The target is a fibronectin type-III domain of human receptor-type tyrosine-protein phosphatase beta.

Target sequence: PASVSHLRGSNRNTTDSLWFNWSPASGDFDFYELILYNPNGTKKENWKDKDLTEWRFQGLVPGRKYVLWVVTHSGDLSNKVTAESRTA

Starting antibody Fv, with heavy (HC) and light (LC) chains each numbered sequentially: VH: QVQLVQSGAEVKKPGSSVKVSCKASGYTFDDYEISWVRQAPGQGLEYLGIILPLPGFANYNEKFKGRVTITADKSTSTAYMELSSLRSEDTAVYYCARTAPGLKPSKDNDFVWGQGTMVTVSS VL: DVVMTQSPLSLPVTLGQPASISCRSSQSLDKYYGPVSLYWFQQRPGQSPRRLIYKASSRASGVPDRFSGSGSGTDFTLKISRVEAEDVGVYYCMQKGENSLTFGQGTKLEIK

A model of the two together, with the target as the first chain:
């Protein structure tokens, strides 16, 4: 499956949240999987419907860099794109 | 084919450190996690920690936090586990295993084990 | 944390007879979306563990069809329909969480 495009993150001037948005993956796929990685090695895994183009992560630590994986799934096949963003 | 090849056996004295390597091949190194698990003689499997080479973040079993350090070198497709302040009860076979993040598990693509590295801690 | 409990811990079996190993989790492993992250591993004497079953019931590549996994929620079972001499070893269930792996204690299968 194709990956999403234009994946971008923003803290929107907050210290504990990050918004990530993207353009939909082209072609057929079943759903997106979101995995947010914290520098201390912990992660949050979220499963989302194919129509979503934005997600807000809350409860984050101020001044920290996070890395988001957005994985497009179609059956057993997948493709990913990543982006990073920092809380204020 | 996915393959994990670990460094050779080590004999260490109490209070020292050991660093075990795990060289990966046959897949895109940055796309999968490397987990570390140990097994004392005659005992079960015990989880130590995990690293995702991209972004290079590691997480540890609380039991070993402060003594274990897991790193990865993307240029050589190699993960490392270092255990410090060794004691006799750290005598074990240490395994690396490639694990899939999220929903990637498949018939061929999850939980491939290395051959193991025996670490013996004795005076 | 999730605790995985296997039974029995020792399993003597006559060649050609079936074997069954139980694994129970302290919390439901059911997911709102996506497959159960429940695995079975075989460790033959002197060898690394080998994945037999993933997603509770899917056989890994190269695993004979005499091995089957089943279960959901908190209760999971590995079955061997006809035990062969090469099946001697220790069997582990394992749950993969977001930030950890949790193994059962192991079940030692022996030919009696």
């Amino acid at each position: 499956p194709a990956s999403v495009s234009h994946l971008r993150g923003s803290n929107r001037n907050t210290t504990d949240s990050l918004w990530f948005n993207w353009s939909p993956a082209s072609g057929d796929f079943d759903f997106y999987e979101l995995i947010l990685y914290n520098p201390n090695g912990t992660k949050k895994e979220n499963w989302k419907d194919k129509d979503l183009t934005e997600w807000r992560f809350q409860g984050l630590v101020p001044g920290r860099k996070y890395v988001l994986w957005v994985v497009t799934h179609s059956g057993d096949l997948s493709n990913k794109v990543t982006a990073e963003s920092r809380t204020a | 084919q996915v393959q994990l090849v670990q460094s050779g056996a080590e004999v260490k004295k109490p209070g020292s450190s050991v660093k075990v390597s795990c060289k990966a091949s046959g897949y895109t190194f940055d796309d999968y996690e490397i987990s570390w698990v140990r097994q004392a003689p005659g005992q079960g499997l015990e989880y130590l920690g995990i690293i995702l080479p991209l972004p290079g973040f590691a997480n540890y079993n609380e039991k070993f936090k402060g003594r274990v350090t897991i790193t990865a070198d993307k240029s050589t497709s190699t993960a490392y586990m270092e255990l410090s302040s060794l004691r006799s009860e750290d005598t074990a076979v240490y395994y690396c295993a490639r694990t899939a993040p999220g929903l990637k598990p498949s018939k061929d693509n999850d939980f491939v084990w290395g051959q193991g590295t025996m670490v013996t801690v004795s005076s | 944390d999730v605790v995985m409990t296997q039974s029995p811990l020792s399993l003597p079996v006559t060649l050609g007879q079936p074997a069954s190993i139980s694994c129970r989790s302290s919390q439901s492993l059911d997911k709102y979306y996506g497959p159960v992250s429940l695995y079975w591993f075989q460790q033959r004497p002197g060898q690394s563990p080998r994945r037999l079953i993933y997603k509770a019931s899917s056989r890994a590549s190269g695993v004979p069809d005499r091995f089957s996994g089943s279960g959901s929620g908190t209760d999971f079972t590995l079955k061997i329909s006809r035990v062969e001499a090469e099946d001697v070893g220790v069997y582990y269930c394992m749950q993969k969480g977001e930030n950890s792996l949790t193994f059962g204690q192991g079940t030692k299968l022996e030919i009696k």

All structures and outcomes described here are computed predictions rather than measurements, and may not reflect real binding.

The first mutant, LC V36Y, replaces a CDR-L1 valine that has no stable contact with the target. Predicted binding is essentially unchanged. The tyrosine reaches target W47, but HC L103 loses its packing against target E33 and W47, so one contact may simply replace another. The starting design remains the template, meaning the best design so far.

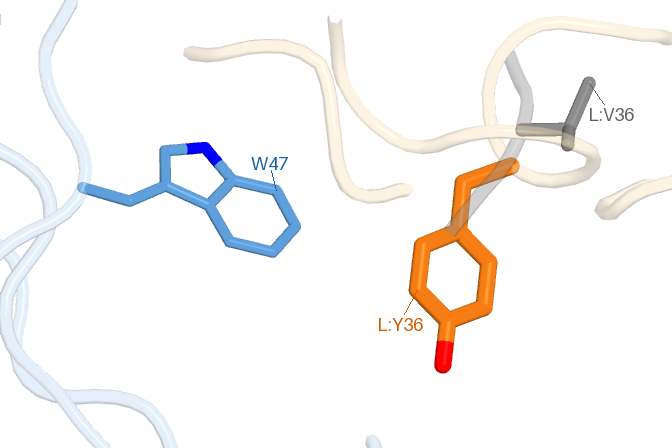
LC V36Y beside target W47, with the old binder laid onto the new pose, the old side chain gray, the new one orange and the target residue blue. Dashes in these pictures mark polar contacts in a single prediction; the description keeps to bonds found in a majority of the models.

HC A58D+N59R alters neighbors in CDR-H2, where the alanine grazes target N40 and G41 and the asparagine rests against target G41 and T42. Predicted affinity falls, and the template is kept. The mutant cannot be placed reliably on the target, so contacts offer no explanation.

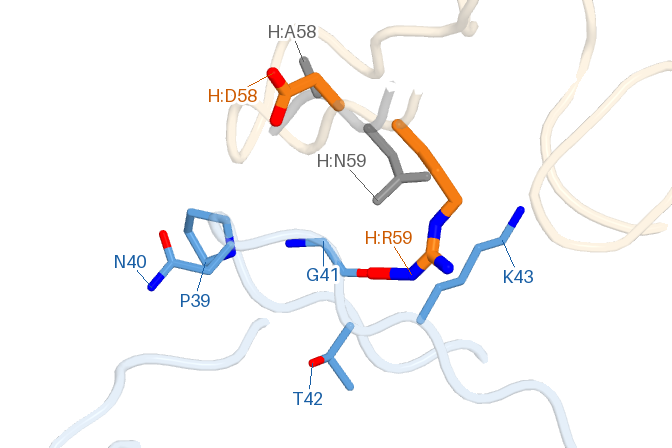
HC A58D+N59R with the target stretch from P39 to K43.

In HC F57Y+K104F, the original CDR-H2 phenylalanine lies against target Y37, N38 and P39, while the CDR-H3 lysine only brushes target S78. Predicted binding is improved, and this mutant becomes the template. HC Y57 keeps the ring's contacts and adds target K65, including a hydrogen bond to its backbone. HC F104 lightly touches target E33 and H73. Either mutation could be responsible.

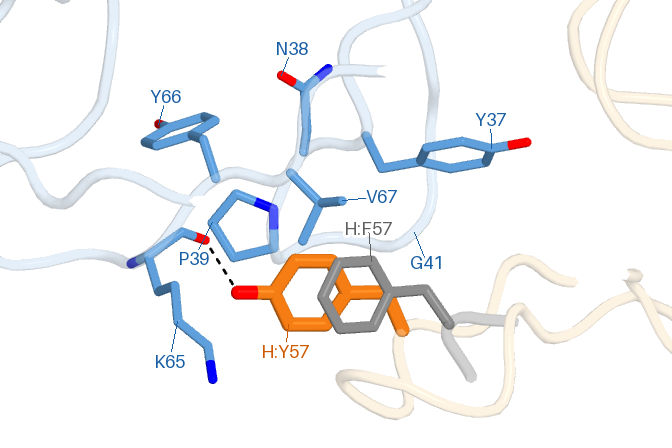
HC F57Y with target Y37, N38, P39 and K65.

HC F104T exchanges that phenylalanine, at the edge of target E33 and H73, for a small polar residue. The change is predicted to be tolerated, without a clear gain, and is not retained. Threonine hydrogen-bonds to target E33 and W47 and sits against H73, perhaps compensating for the missing ring.

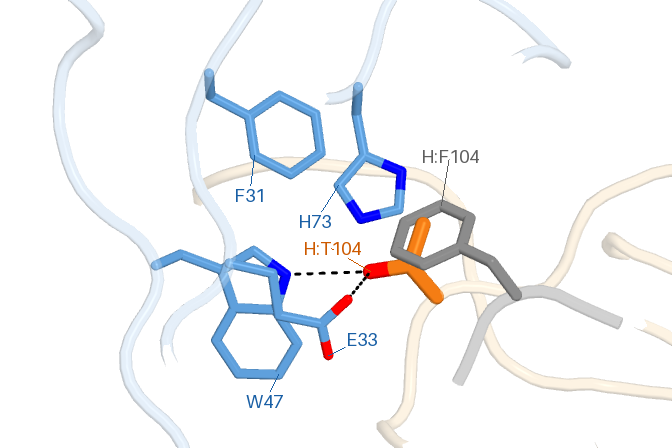
HC F104T among target F31, E33, W47 and H73.

HC P55A removes a CDR-H2 proline that contacts target K65 and V67. Predicted affinity rises, so alanine enters the template. It hardly reaches target V67, but neighboring HC L54 now meets target W69. Removing the rigid proline may let the loop settle more favorably.

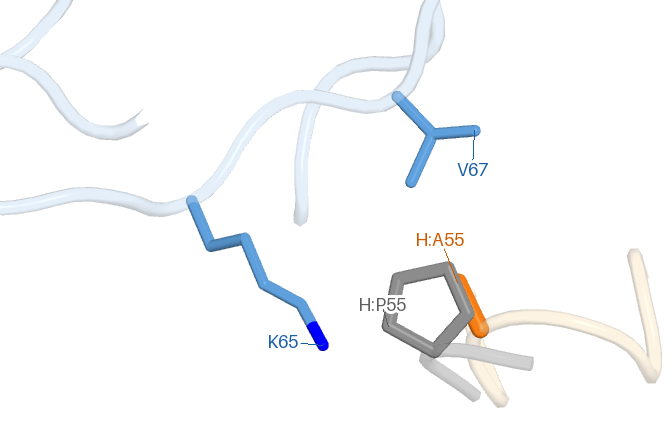
HC P55A beside target K65 and V67.

HC L52W+Y57V enlarges a CDR-H2 leucine lying against target Y37 and W69, and shrinks the tyrosine covering target Y37, N38 and P39. The modelled interface deteriorates, and the template stands. Tryptophan keeps the leucine's partners and adds target V67, whereas valine reaches only target P39 and G41. LC E98 also loses packing against target K43 and K44. The missing ring at HC 57 is a plausible cause, though the bulky tryptophan may contribute.

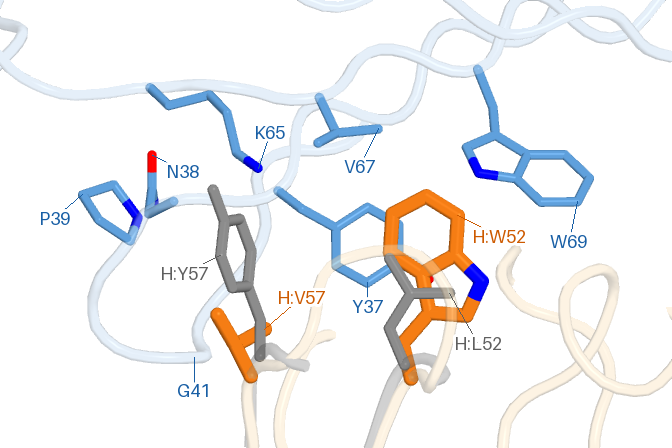
HC L52W+Y57V with target Y37, P39, G41, V67 and W69.

HC Y57N + LC E98D changes the same tyrosine along with a CDR-L3 glutamate, which lies along target K43 to E45 and hydrogen-bonds to the E45 backbone. The pair is expected to reduce affinity and is set aside. Asparagine contacts target P39 and bonds to its backbone, but leaves Y37 and N38. The shorter aspartate has a backbone hydrogen bond to target K43, yet loses the glutamate's packing and sits near the like charge of target E45. Both changes could be costly.

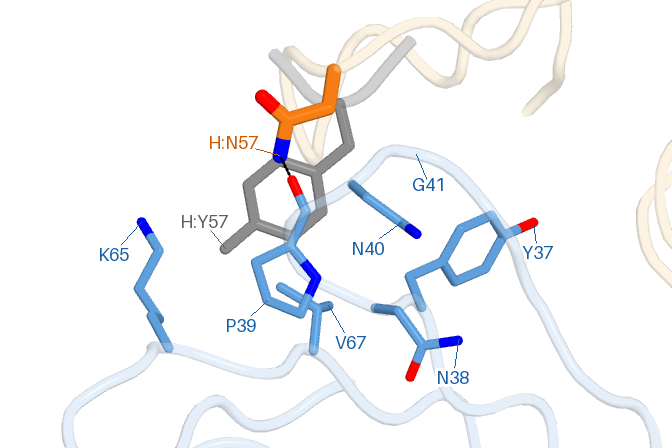
HC Y57N with target Y37, N38, P39 and K65.

HC Y57F + LC S37N removes the hydroxyl that bonds to the target K65 backbone and replaces a CDR-L1 serine with no persistent target contact. Predicted binding stays about level, so the template does not change. Phenylalanine covers target Y37, N38, P39, K65 and V67, while LC N37 finds no steady partner. The ring appears to matter more than its hydroxyl.

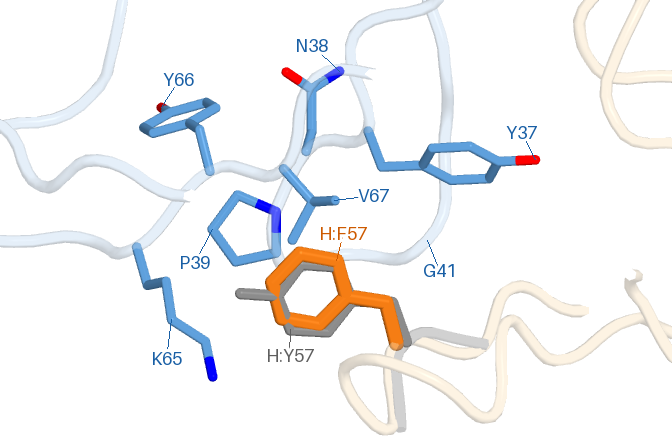
HC Y57F with target Y37, P39, K65 and V67.

HC Y57F+A100D pairs the same hydroxyl removal with a mutation at a CDR-H3 alanine that lacks any lasting target contact. This combination is expected to enhance affinity, and both mutations join the template. HC D100 forms a salt bridge with target K80, while HC D31 gives up that lysine and meets target W69. Since the previous mutant also carries HC Y57F without benefit, the aspartate is the likelier contributor, although it is not tested alone.

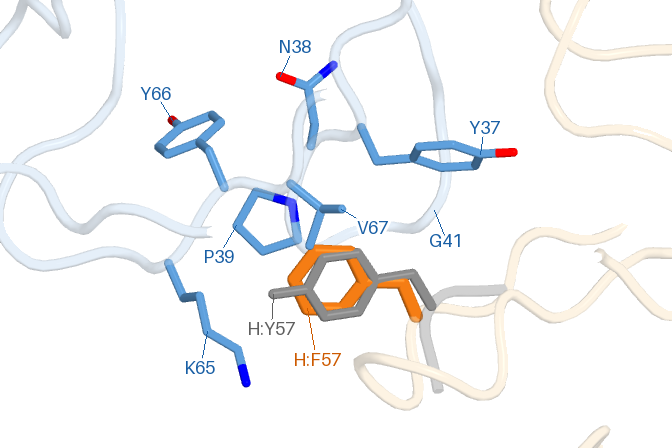
HC Y57F with target Y37, N38, P39 and K65.

HC F104K restores the starting lysine where phenylalanine now nestles against target F31, E33, W47 and H73. Predicted binding is reduced, and phenylalanine stays. Lysine loses target W47, although it gains a salt bridge with target E45 and a backbone hydrogen bond to target E33. These polar contacts may not repay the cost of drawing its charge out of water.

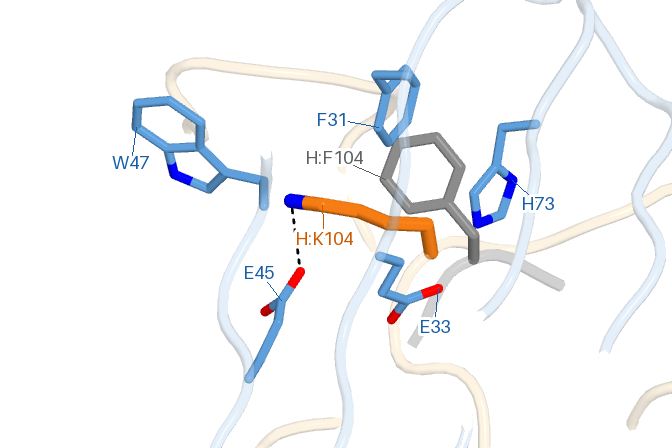
HC F104K among target F31, E33, E45, W47 and H73.

In HC L54F+A58T, the outgoing leucine touches target T82 and the alanine skims target N40 and G41. Predicted affinity falls, and neither mutation is kept. Phenylalanine spans target V67, T82 and E84, threonine remains marginal, and LC Y33 loses a hydrogen bond to target D49. These contacts do not clearly explain the decline.

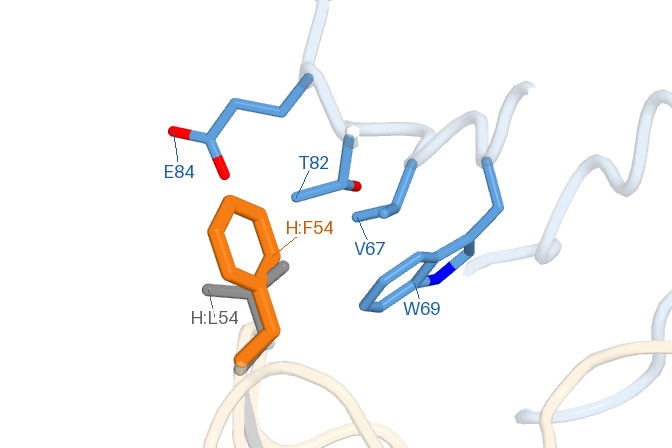
HC L54F with target V67, W69, T82 and E84.

HC P101F + LC N99Y changes both CDR3 loops. The proline fits against target Y37, W69 and K80, with a backbone hydrogen bond to target K43. The asparagine touches target T42 and bonds to the K43 backbone. The pair is predicted to be severely damaging and is dropped. Phenylalanine contacts target V71 and K80, tyrosine retains only T42, and both bonds to K43 disappear. LC E98 also loses its bond to the target E45 backbone. One or both large rings probably disturb a close fit.

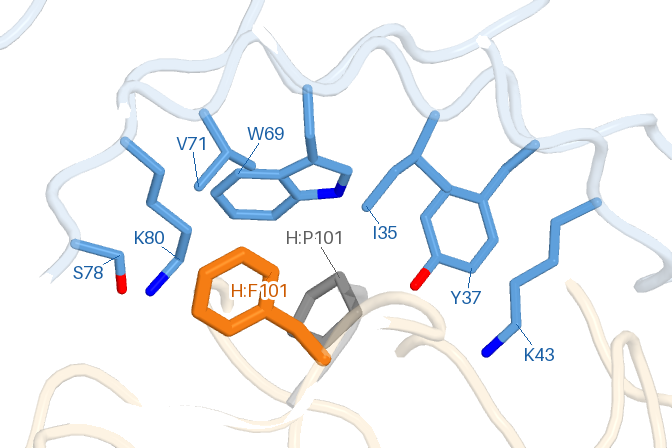
HC P101F with target Y37, K43, W69, V71 and K80.

LC N99S changes only the asparagine that meets target T42 and the K43 backbone. Predicted binding is about the same, and the template keeps asparagine. Serine just grazes target T42 and loses the hydrogen bond, suggesting that this bond alone is dispensable.

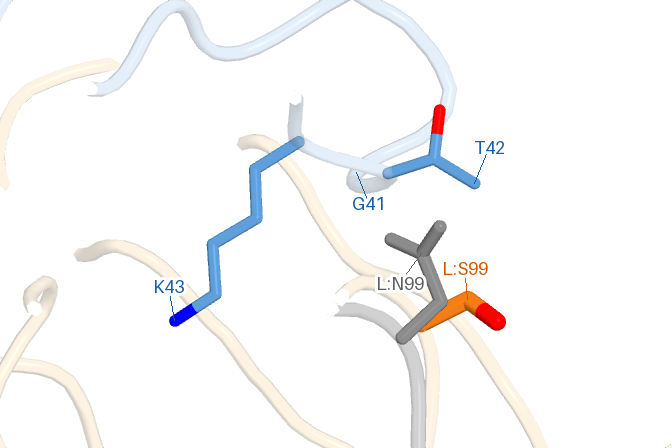
LC N99S beside target G41, T42 and K43.

HC F104R puts arginine in place of the ring contacting target F31, E33, W47 and H73. The modelled interface improves, and arginine is carried forward. It lies against a different patch, target W69, V71 and K80, while the salt bridge to K80 passes from HC D100 back to HC D31. Positive charge alone seems insufficient, given the lysine result. Arginine's reach and flat guanidinium group may suit this other surface.

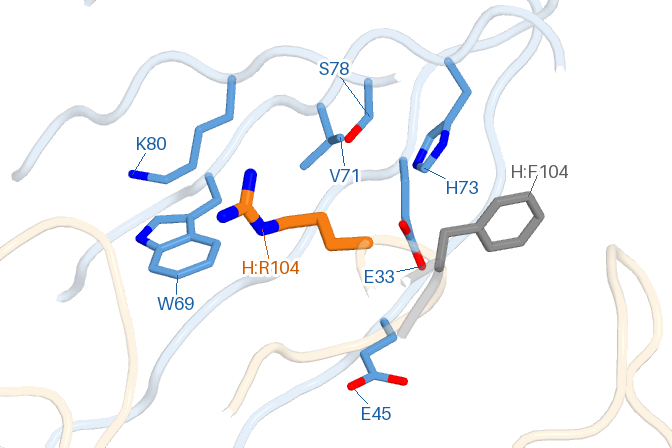
HC F104R with target E33, W69, V71, H73 and K80.

HC L52N substitutes a polar side chain of similar size for the leucine contacting target Y37, V67 and W69. Predicted affinity falls sharply, so leucine is retained. Asparagine holds only target Y37, HC D31 loses its salt bridge, and HC P101 loses packing against target I35 and K43. An amide is probably a poor match for this hydrophobic patch.

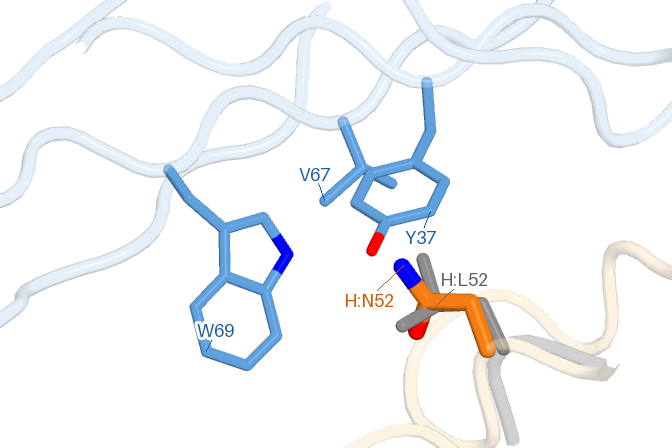
HC L52N with target Y37, V67 and W69.

HC Y32F takes the hydroxyl off a CDR-H1 tyrosine in glancing contact with target W69. Predicted binding is effectively unchanged, and the template stays. Phenylalanine is equally peripheral, which may explain the tolerance. A salt bridge appears between LC K55 and target D76 without evident benefit.

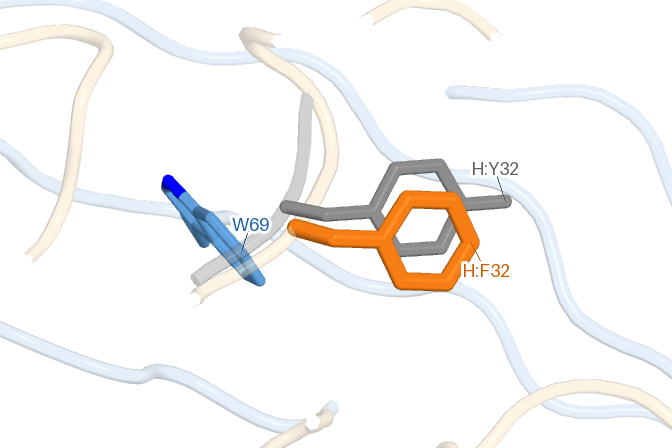
HC Y32F beside target W69.

The best design overall differs from the start by HC P55A+A100D+K104R, with HC 57 back at phenylalanine. Its predicted binding is greatly improved over the start, and its interface is modelled with confidence.

Final sequence: VH: QVQLVQSGAEVKKPGSSVKVSCKASGYTFDDYEISWVRQAPGQGLEYLGIILPLAGFANYNEKFKGRVTITADKSTSTAYMELSSLRSEDTAVYYCARTDPGLRPSKDNDFVWGQGTMVTVSS VL: DVVMTQSPLSLPVTLGQPASISCRSSQSLDKYYGPVSLYWFQQRPGQSPRRLIYKASSRASGVPDRFSGSGSGTDFTLKISRVEAEDVGVYYCMQKGENSLTFGQGTKLEIK

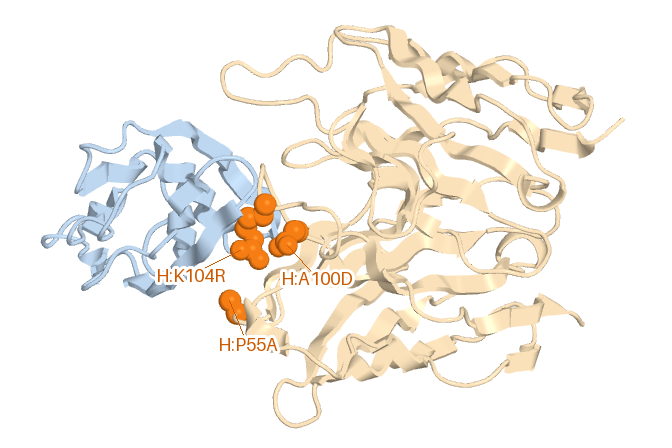
The whole final complex, with the target pale blue, the binder pale orange and the side chains that differ from the start as orange spheres.

The predictions favor a binder that covers the target's strand surface around Y37, V67 and W69 with well-fitted hydrophobic side chains. Leucine at HC 52 has the clearest support. An aromatic ring at HC 57, either phenylalanine or tyrosine, and proline at HC 101 also appear favored, though that evidence comes from paired mutations. Alanine is preferred to proline at HC 55, and arginine, reaching target W69, V71 and K80, is the best residue tried at HC 104.

Around this core, the favored design offers acidic partners to target lysines: HC E33 for K43, and HC D31 or D100 for K80. HC L103 covers target F31 and E33, LC Y33 meets target W47, and LC E98 runs along target K43 to E45. The modest changes tried at HC 32 and LC 99 are tolerated, as is tyrosine at LC 36.

The predictions argue most strongly against a polar residue such as asparagine at HC 52, and against large rings at HC 101 and LC 99 together. They also disfavor lysine at HC 104 and the combinations that remove the HC 57 ring or alter HC 58 with HC 54 or 59. An added contact does not by itself raise predicted affinity, so each must be weighed against what the rest of the interface gives up.